Client: The target is an aldehyde-activating protein from Hyphomicrobiales: MAKVRHLEKDSAINETDAAGTAALRKGSTGREETTITGACLCGAVKFTLAGDPIRAGLCHCQDCRRASGSAFSTFLIWDRSAFACTGPTGVYEGRSFCSSCGSRVFSLRPEEAEIMAGALDRAPAGFTPGYELWTKRREPWLRPVRSAKQFEEDRG

The starting minibinder is: GFMEDMAEMLALIKEGIALMKRIIALLSSGASPYDPVVKELISRVYQIDEKLIDVYLRNGKAILKASPEVKEEYKEYKKLFKEVHRLKNQ

Here is the predicted structure of the unmutated complex.
């Protein structure tokens, strides 16, 4: 079960500034809107995100390791309404991947969209993860991200 | 419509809760997350969850505002979801 870190309502923990900057869009009458883009490895899945992420983190849990194929996952969270995508996706236990190339791209929940950092076309400027989850499973060769809050398991 | 979505959302939530309680009982008693019975129950929870997401995107916020019963059950659903994840990844 993906429980999922983004099912929590505690989005206010310390990730106060997701001001990683994408190119600003100038609307004719609305407020300025940052648009961030991403894709799978083959490009068949493409997505967009309106505005800045709410928070970002790392997760060391076994599910994240297996789903990503990495020692940990790196993710960023947006409001679900900010997310749009096209292309052929499959889903396994809430985890979306490109059905053409297998790339793990995002996980979608009713209220939030979790984006795999590696699927973004560009890292947000000034991006630093604000927290790490499941640090009790962090591999010994990894150092904690400086200034990130450390959680032995999920955030709450 | 709205009333149909409310009934569907509540039914999905209650079924998910029942399945997750079974999963928690098995994992707490030492069953592996890869035990075929546990895997099947988890699969059924995610099938429910996908339908719940669809309903939520249609009317979920309004339903939660209008129905204390659905709101309370959805809190329990989310709580159990987290507990399953915790036990699975111990």
């Amino acid at each position: 079960m993906a429980k999922v870190r983004h099912l929590e309502k505690d989005s206010a923990i310390n990730e106060t500034d997701a001001a990683g900057t994408a190119a600003l869009r100038k609307g004719s009458t609305g407020r300025e809107e940052t648009t961030i883009t991403g894709a799978c490895l083959c490009g068949a899945v493409k997505f967009t995100l309106a505005g800045d992420p709410i928070r970002a983190g790392l997760c060391h849990c076994q599910d994240c390791r297996r789903a990503s194929g990495s020692a940990f996952s790196t993710f960023l969270i947006w409001d679900r309404s900010a997310f749009a995508c096209t292309g052929p996706t499959g889903v396994y236990e809430g985890r979306s991947f490109c059905s053409s190339c297998g790339s793990r791209v995002f996980s979608l929940r009713p209220e939030e969209a979790e984006i795999m950092a590696g699927a973004l076309d560009r890292a947000p400027a000034g991006f630093t993860p604000g927290y790490e989850l499941w640090t009790k499973r962090r591999e010994p060769w990894l150092r904690p991200v400086r200034s990130a809050k450390q959680f032995e398991e999920d955030r709450g | 419509g709205f009333m149909e979505d409310m009934a569907e959302m509540l039914a999905l939530i209650k079924e998910g809760i029942a399945l997750m309680k079974r999963i928690i009982a098995l994992l707490s008693s030492g069953a592996s997350p890869y035990d075929p019975v546990v895997k099947e129950l988890i699969s059924r929870v995610y099938q429910i969850d996908e339908k719940l997401i669809d309903v939520y995107l249609r009317n979920g916020k309004a339903i939660l505002k209008a129905s204390p019963e659905v709101k309370e059950e959805y809190k329990e659903y989310k709580k159990l979801f987290k507990e399953v994840h915790r036990l699975k990844n111990q």

Consultant: All structures here, and all verdicts on whether binding rises, falls or holds, are computed rather than measured.

Client: Would the binder replacement F81W hurt how it sticks to the target?

Consultant: Yes, it's predicted to hurt. F81, on helix 4, rests against target M1 and V4. Tryptophan keeps only V4 and the binder shifts, suggesting the larger ring fits less well. The starting design remains the current lead.

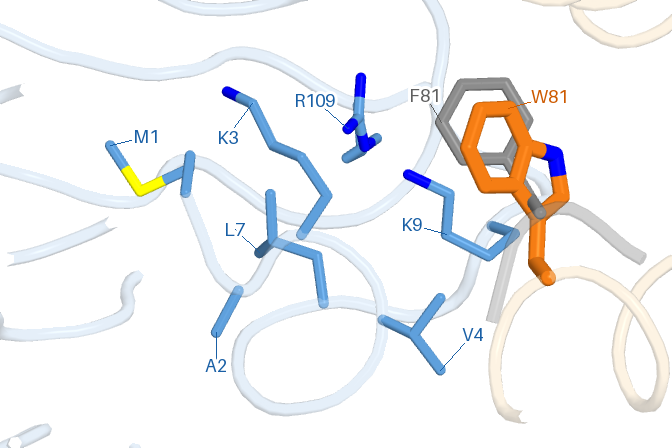
F81W near target M1, V4 and R109, with the old side chain gray, the new one orange and target residues blue. Here and below, any dashes link polar atoms that lie close in one sampled model; the text counts only contacts that most of the models share.

Client: Should A31V/D49E be considered a downgrade from the current lead?

Consultant: No, a predicted upgrade, and both replacements carry forward. Loop position 31 has no lasting contact either way. On helix 2, E49 keeps aspartate's salt bridge to target R109 and also lies against R109 and P110. The binder resettles, bringing its L52 onto target P110 and its I53 onto L108 and R109. Glutamate's extra reach may be responsible, though this step doesn't separate the pair.

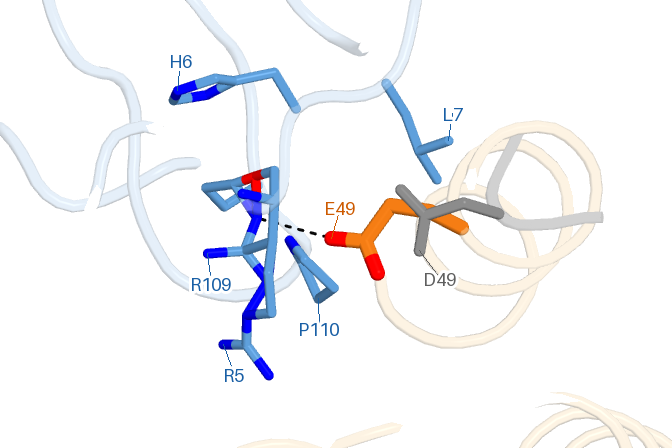
D49E beside target R109 and P110.

Client: Is F2L bad news for binding?

Consultant: No, the prediction is neutral. Neither side chain at this helix 1 position engages the target, and F2 stays.

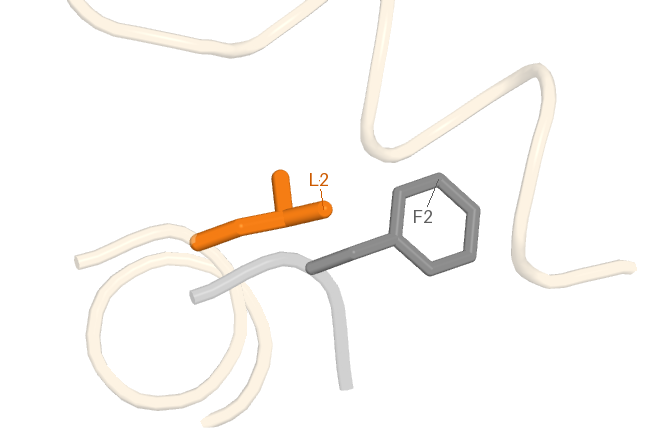
F2L, with no target residue close enough to draw.

Client: Does N89W outperform the current lead?

Consultant: No, it's predicted to underperform. N89, at the end of helix 4, nestles against target C61, D63 and W134, hydrogen-bonding to the Q62 and D63 backbone, the D63 side chain, and R137. Tryptophan gives up C61 and the bonds to the Q62 and D63 backbone. The binder moves, and its Q90 lets go of target R137. The bulky ring probably disrupts this polar network.

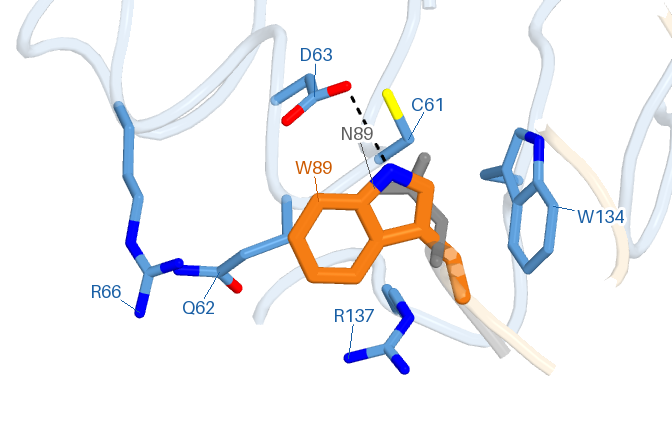
N89W among target C61, Q62, D63, W134 and R137.

Client: Is binding lower or higher after E50A/L57F?

Consultant: Neither; it's computed to be essentially the same. Both sit on helix 2. Position 50 stays clear of the target, and F57 only grazes target R80, which leucine rested against. The binding position shifts, and neither replacement is kept.

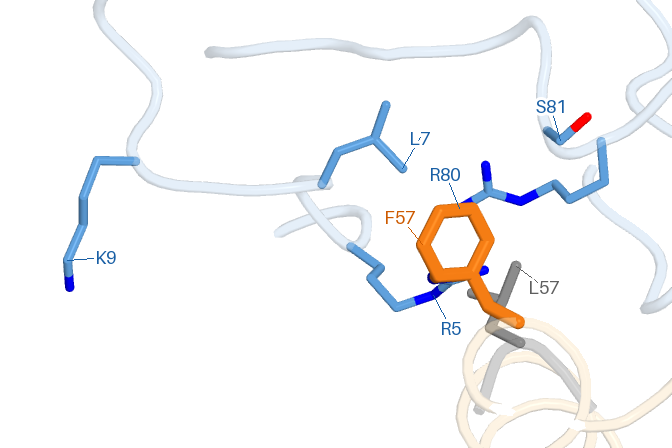
L57F near target R80 and S81.

Client: Say what E49D/E50R does to the interaction.

Consultant: It loosens it in the model. D49 retains the salt bridge to target R109 but loses the packing on R109 and P110, while R50 gains a hydrogen bond to the target's V91 backbone. As the binder shifts, its L52 leaves target P110, its I53 leaves L108, and its K61 loses a salt bridge to D79. Those losses seem to outweigh the new bond.

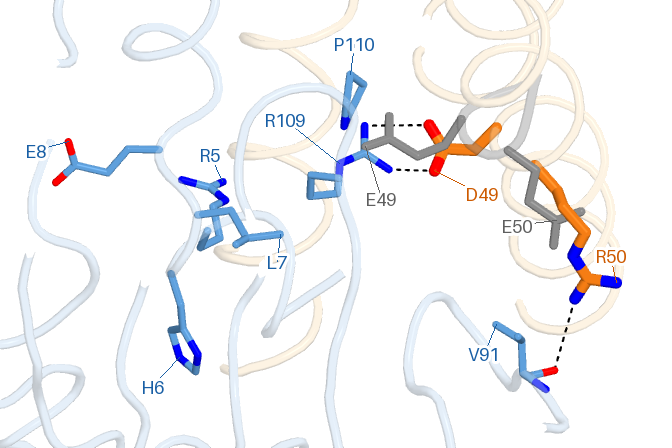
E49D/E50R near target V91, R109 and P110.

Client: Would E50H hurt binding?

Consultant: No, likely no real effect. Histidine, like glutamate, finds no regular partner. Binder H85 picks up target A2, with no evident benefit, so E50 stays.

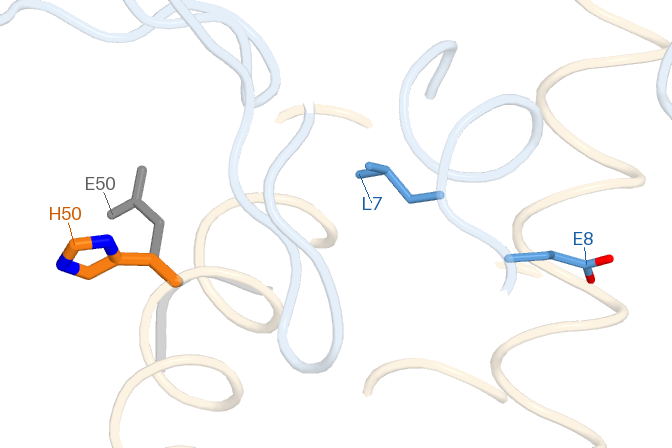
E50H near target L7 and E8.

Client: Is Y77E/K78R a downgrade?

Consultant: Yes, a predicted downgrade. On helix 4, position 77 doesn't engage the target before or after. K78 forms a salt bridge with target E111, whereas arginine, despite the same charge, merely brushes P110. The binder shifts, and its F81 gains target M1. The lost bridge is a plausible cause, but Y77E could also disturb the binder's own packing.

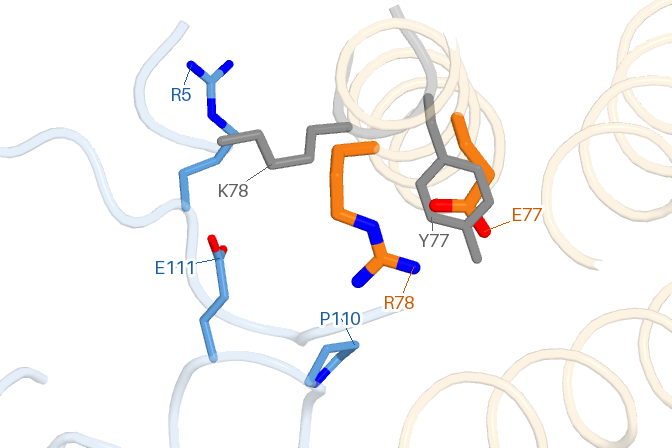
Y77E/K78R near target P110 and E111.

Client: Is Y74W bad news?

Consultant: No, good news: predicted binding rises. Y74, on helix 4, hydrogen-bonds to target E111. Tryptophan preserves that bond and also lies against P110 and E111, although binder E49 and L52 lose touch with P110. A broad ring that still donates a hydrogen bond seems to suit this loop. W74 joins the current lead.

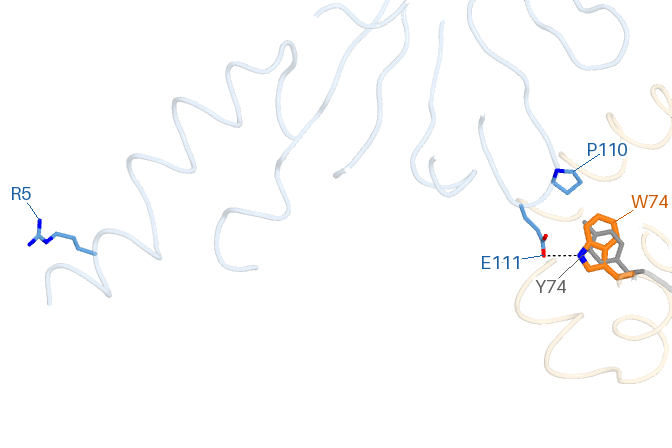
Y74W beside target P110 and E111.

Client: Does R44K outperform the current lead?

Consultant: No, they're expected to perform alike. This helix 2 replacement preserves the charge, and neither residue holds on to the target. R44 stays.

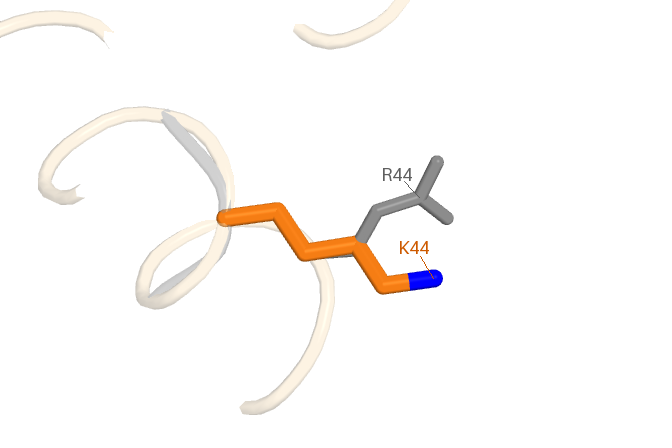
R44K, with the old binder overlaid on the new pose and no target residue close enough to draw.

Client: Is binding lower or higher after Y46I?

Consultant: Much lower, by prediction. Y46, on helix 2, covers target E93 and G94, while isoleucine reaches only E93. Glycine leaves the backbone exposed, and a flat ring can probably lie against it as a short, branched side chain cannot. That one lost contact may not explain so large a drop.

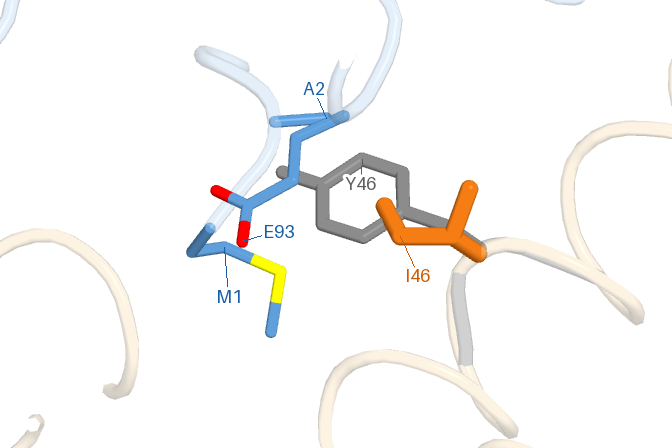
Y46I near target M1, A2 and E93, with the old binder overlaid on the new pose.

Client: Say what E49Y does to the interaction.

Consultant: It's predicted to loosen it. Tyrosine rests on target P110 but has no charge to pair with R109. Binder I53 also loses target L108, binder K61 its bridge to D79, and binder W74 its packing on E111. Added bulk apparently can't replace the salt bridge.

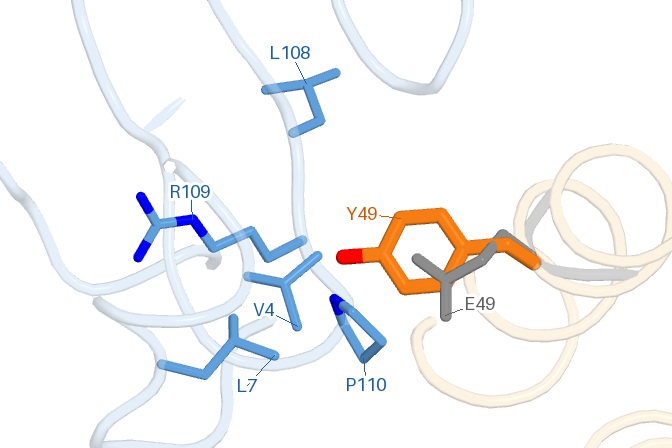
E49Y near target L108, R109 and P110, with the old binder overlaid on the new pose.

Client: Would F81S/N89H hurt?

Consultant: Yes, it's predicted to hurt. In the current lead, F81 lies against target R109; serine touches M1 instead. H89 keeps most of asparagine's contacts, but not the bonds to the target's Q62 and D63 backbone. Binder E49 trades its R109 salt bridge for contact with P110, and target E93 loses binder I42 while gaining a bridge to binder K88. Either replacement could account for the decline.

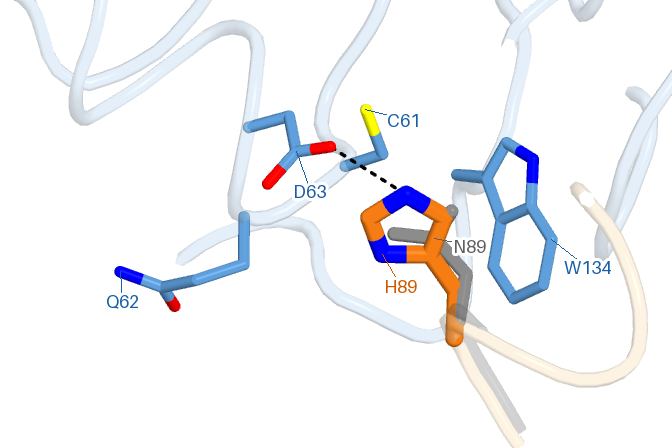
N89H among target C61, Q62, D63 and W134, with the old binder overlaid on the new pose.

Client: Should Q90H count as a downgrade?

Consultant: No, essentially a lateral move in the model. The binder's terminal residue bonds to target R137 through its backbone, which histidine can do too. An added hydrogen bond to target E153 brings no clear gain, so Q90 stays.

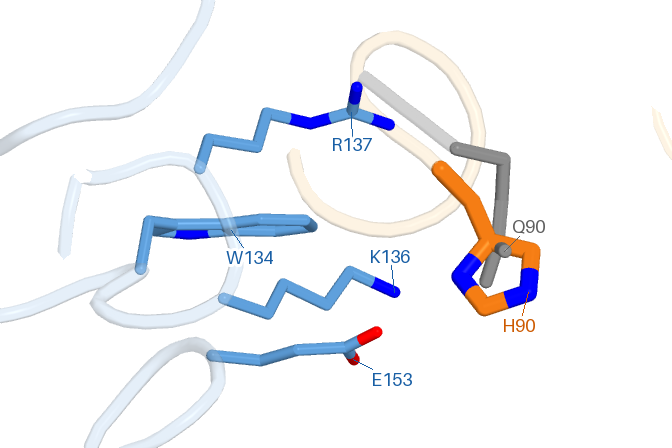
Q90H near target W134, R137 and E153.

Client: Is E49D on its own bad news?

Consultant: Yes, predicted binding suffers. Aspartate still bridges to target R109 and even packs against R109 and P110, so the contacts don't explain the loss. The longer glutamate may allow better geometry. Since V31 is unchanged here, this supports D49E as a contributor to the earlier paired gain.

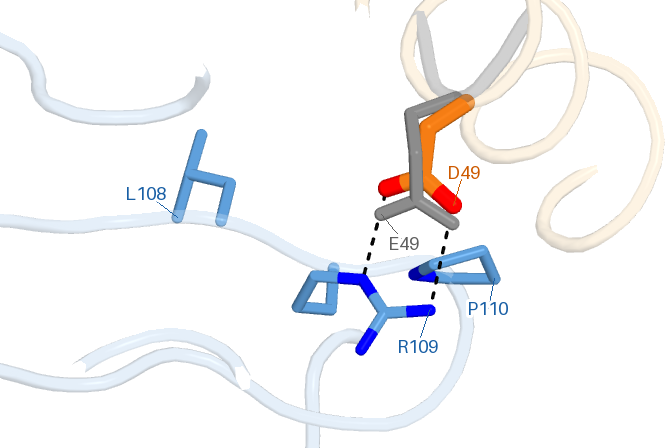
E49D beside target L108, R109 and P110.

Client: Does E49L outperform the current lead?

Consultant: No, it's expected to underperform. Leucine exchanges the salt bridge with target R109 for contact with P110. Binder L64 gains target E111, but binder Y56 loses its hydrogen bond there, binder K61 its bridge to D79, and binder F81 its contact with R109. As with tyrosine, hydrophobic contact seems a poor substitute for charge.

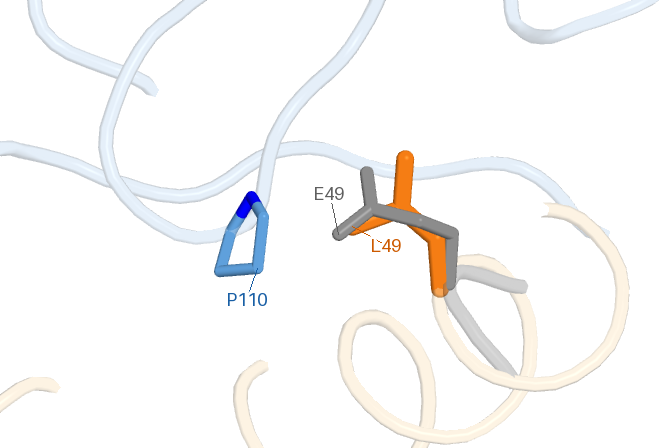
E49L beside target P110, with the old binder overlaid on the new pose.

Client: Is binding lower or higher after N89R?

Consultant: Neither; the prediction is essentially unchanged. Arginine abandons target Q62 and D63, keeps C61, W134 and R137, and forms a salt bridge with D154. Binder K88 gains a bridge to target E93, while binder K82 loses its bond to the G156 backbone. The new charge pairs may offset the lost hydrogen bonds, so size alone doesn't rule a residue out here. N89 stays.

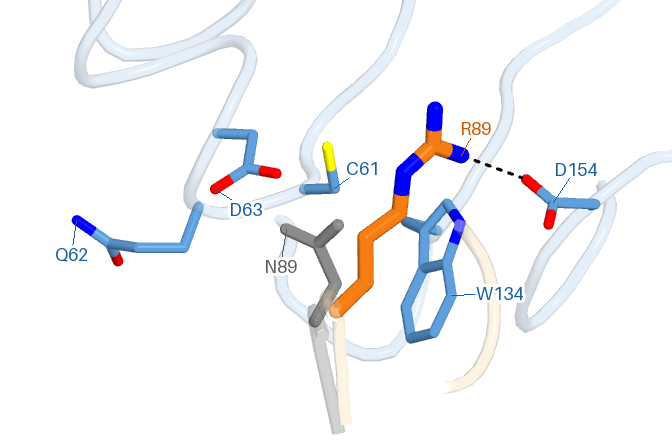
N89R among target C61, D63, W134 and D154.

Client: Which design comes out best overall?

Consultant: The one carrying A31V/D49E/Y74W. It's predicted to bind far better than the start, with a confidently modelled interface. Its sequence is: GFMEDMAEMLALIKEGIALMKRIIALLSSGVSPYDPVVKELISRVYQIEEKLIDVYLRNGKAILKASPEVKEEWKEYKKLFKEVHRLKNQ

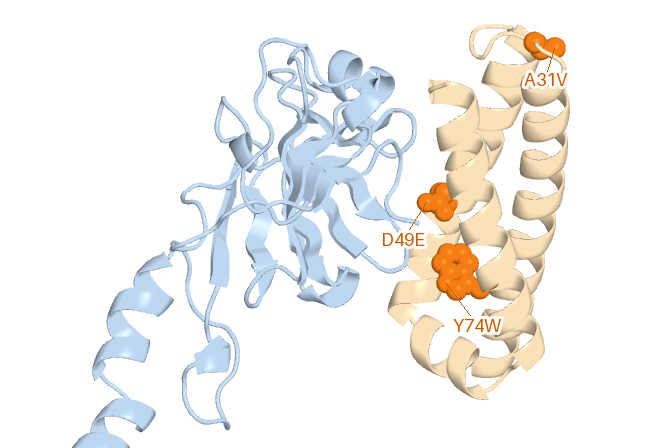
The final complex, with the target pale blue, the binder pale orange and the A31V/D49E/Y74W side chains as orange spheres.

Client: What does this target want from a binder?

Consultant: The predictions favor an interface carried mainly by helices 2 and 4. On helix 2, they favor tyrosine at 46 over target E93 and G94, and glutamate at 49 paired with R109. Binder I53 and Y56 add packing along the target's L108 to E111 stretch, though neither is varied here.

On helix 4, they favor tryptophan at 74 against target P110 and E111, probably lysine at 78 for the E111 salt bridge, and phenylalanine at 81 against R109. Position 89 suits a side chain with good polar partners: asparagine for target Q62 and D63, or, about equally, arginine for D154. The replacements at binder positions 2, 44, 50 and 90 show no clear benefit.

The predictions argue against shortening E49 or making it hydrophobic, against tryptophan at 81 or 89, and most strongly against trading the Y46 ring for isoleucine.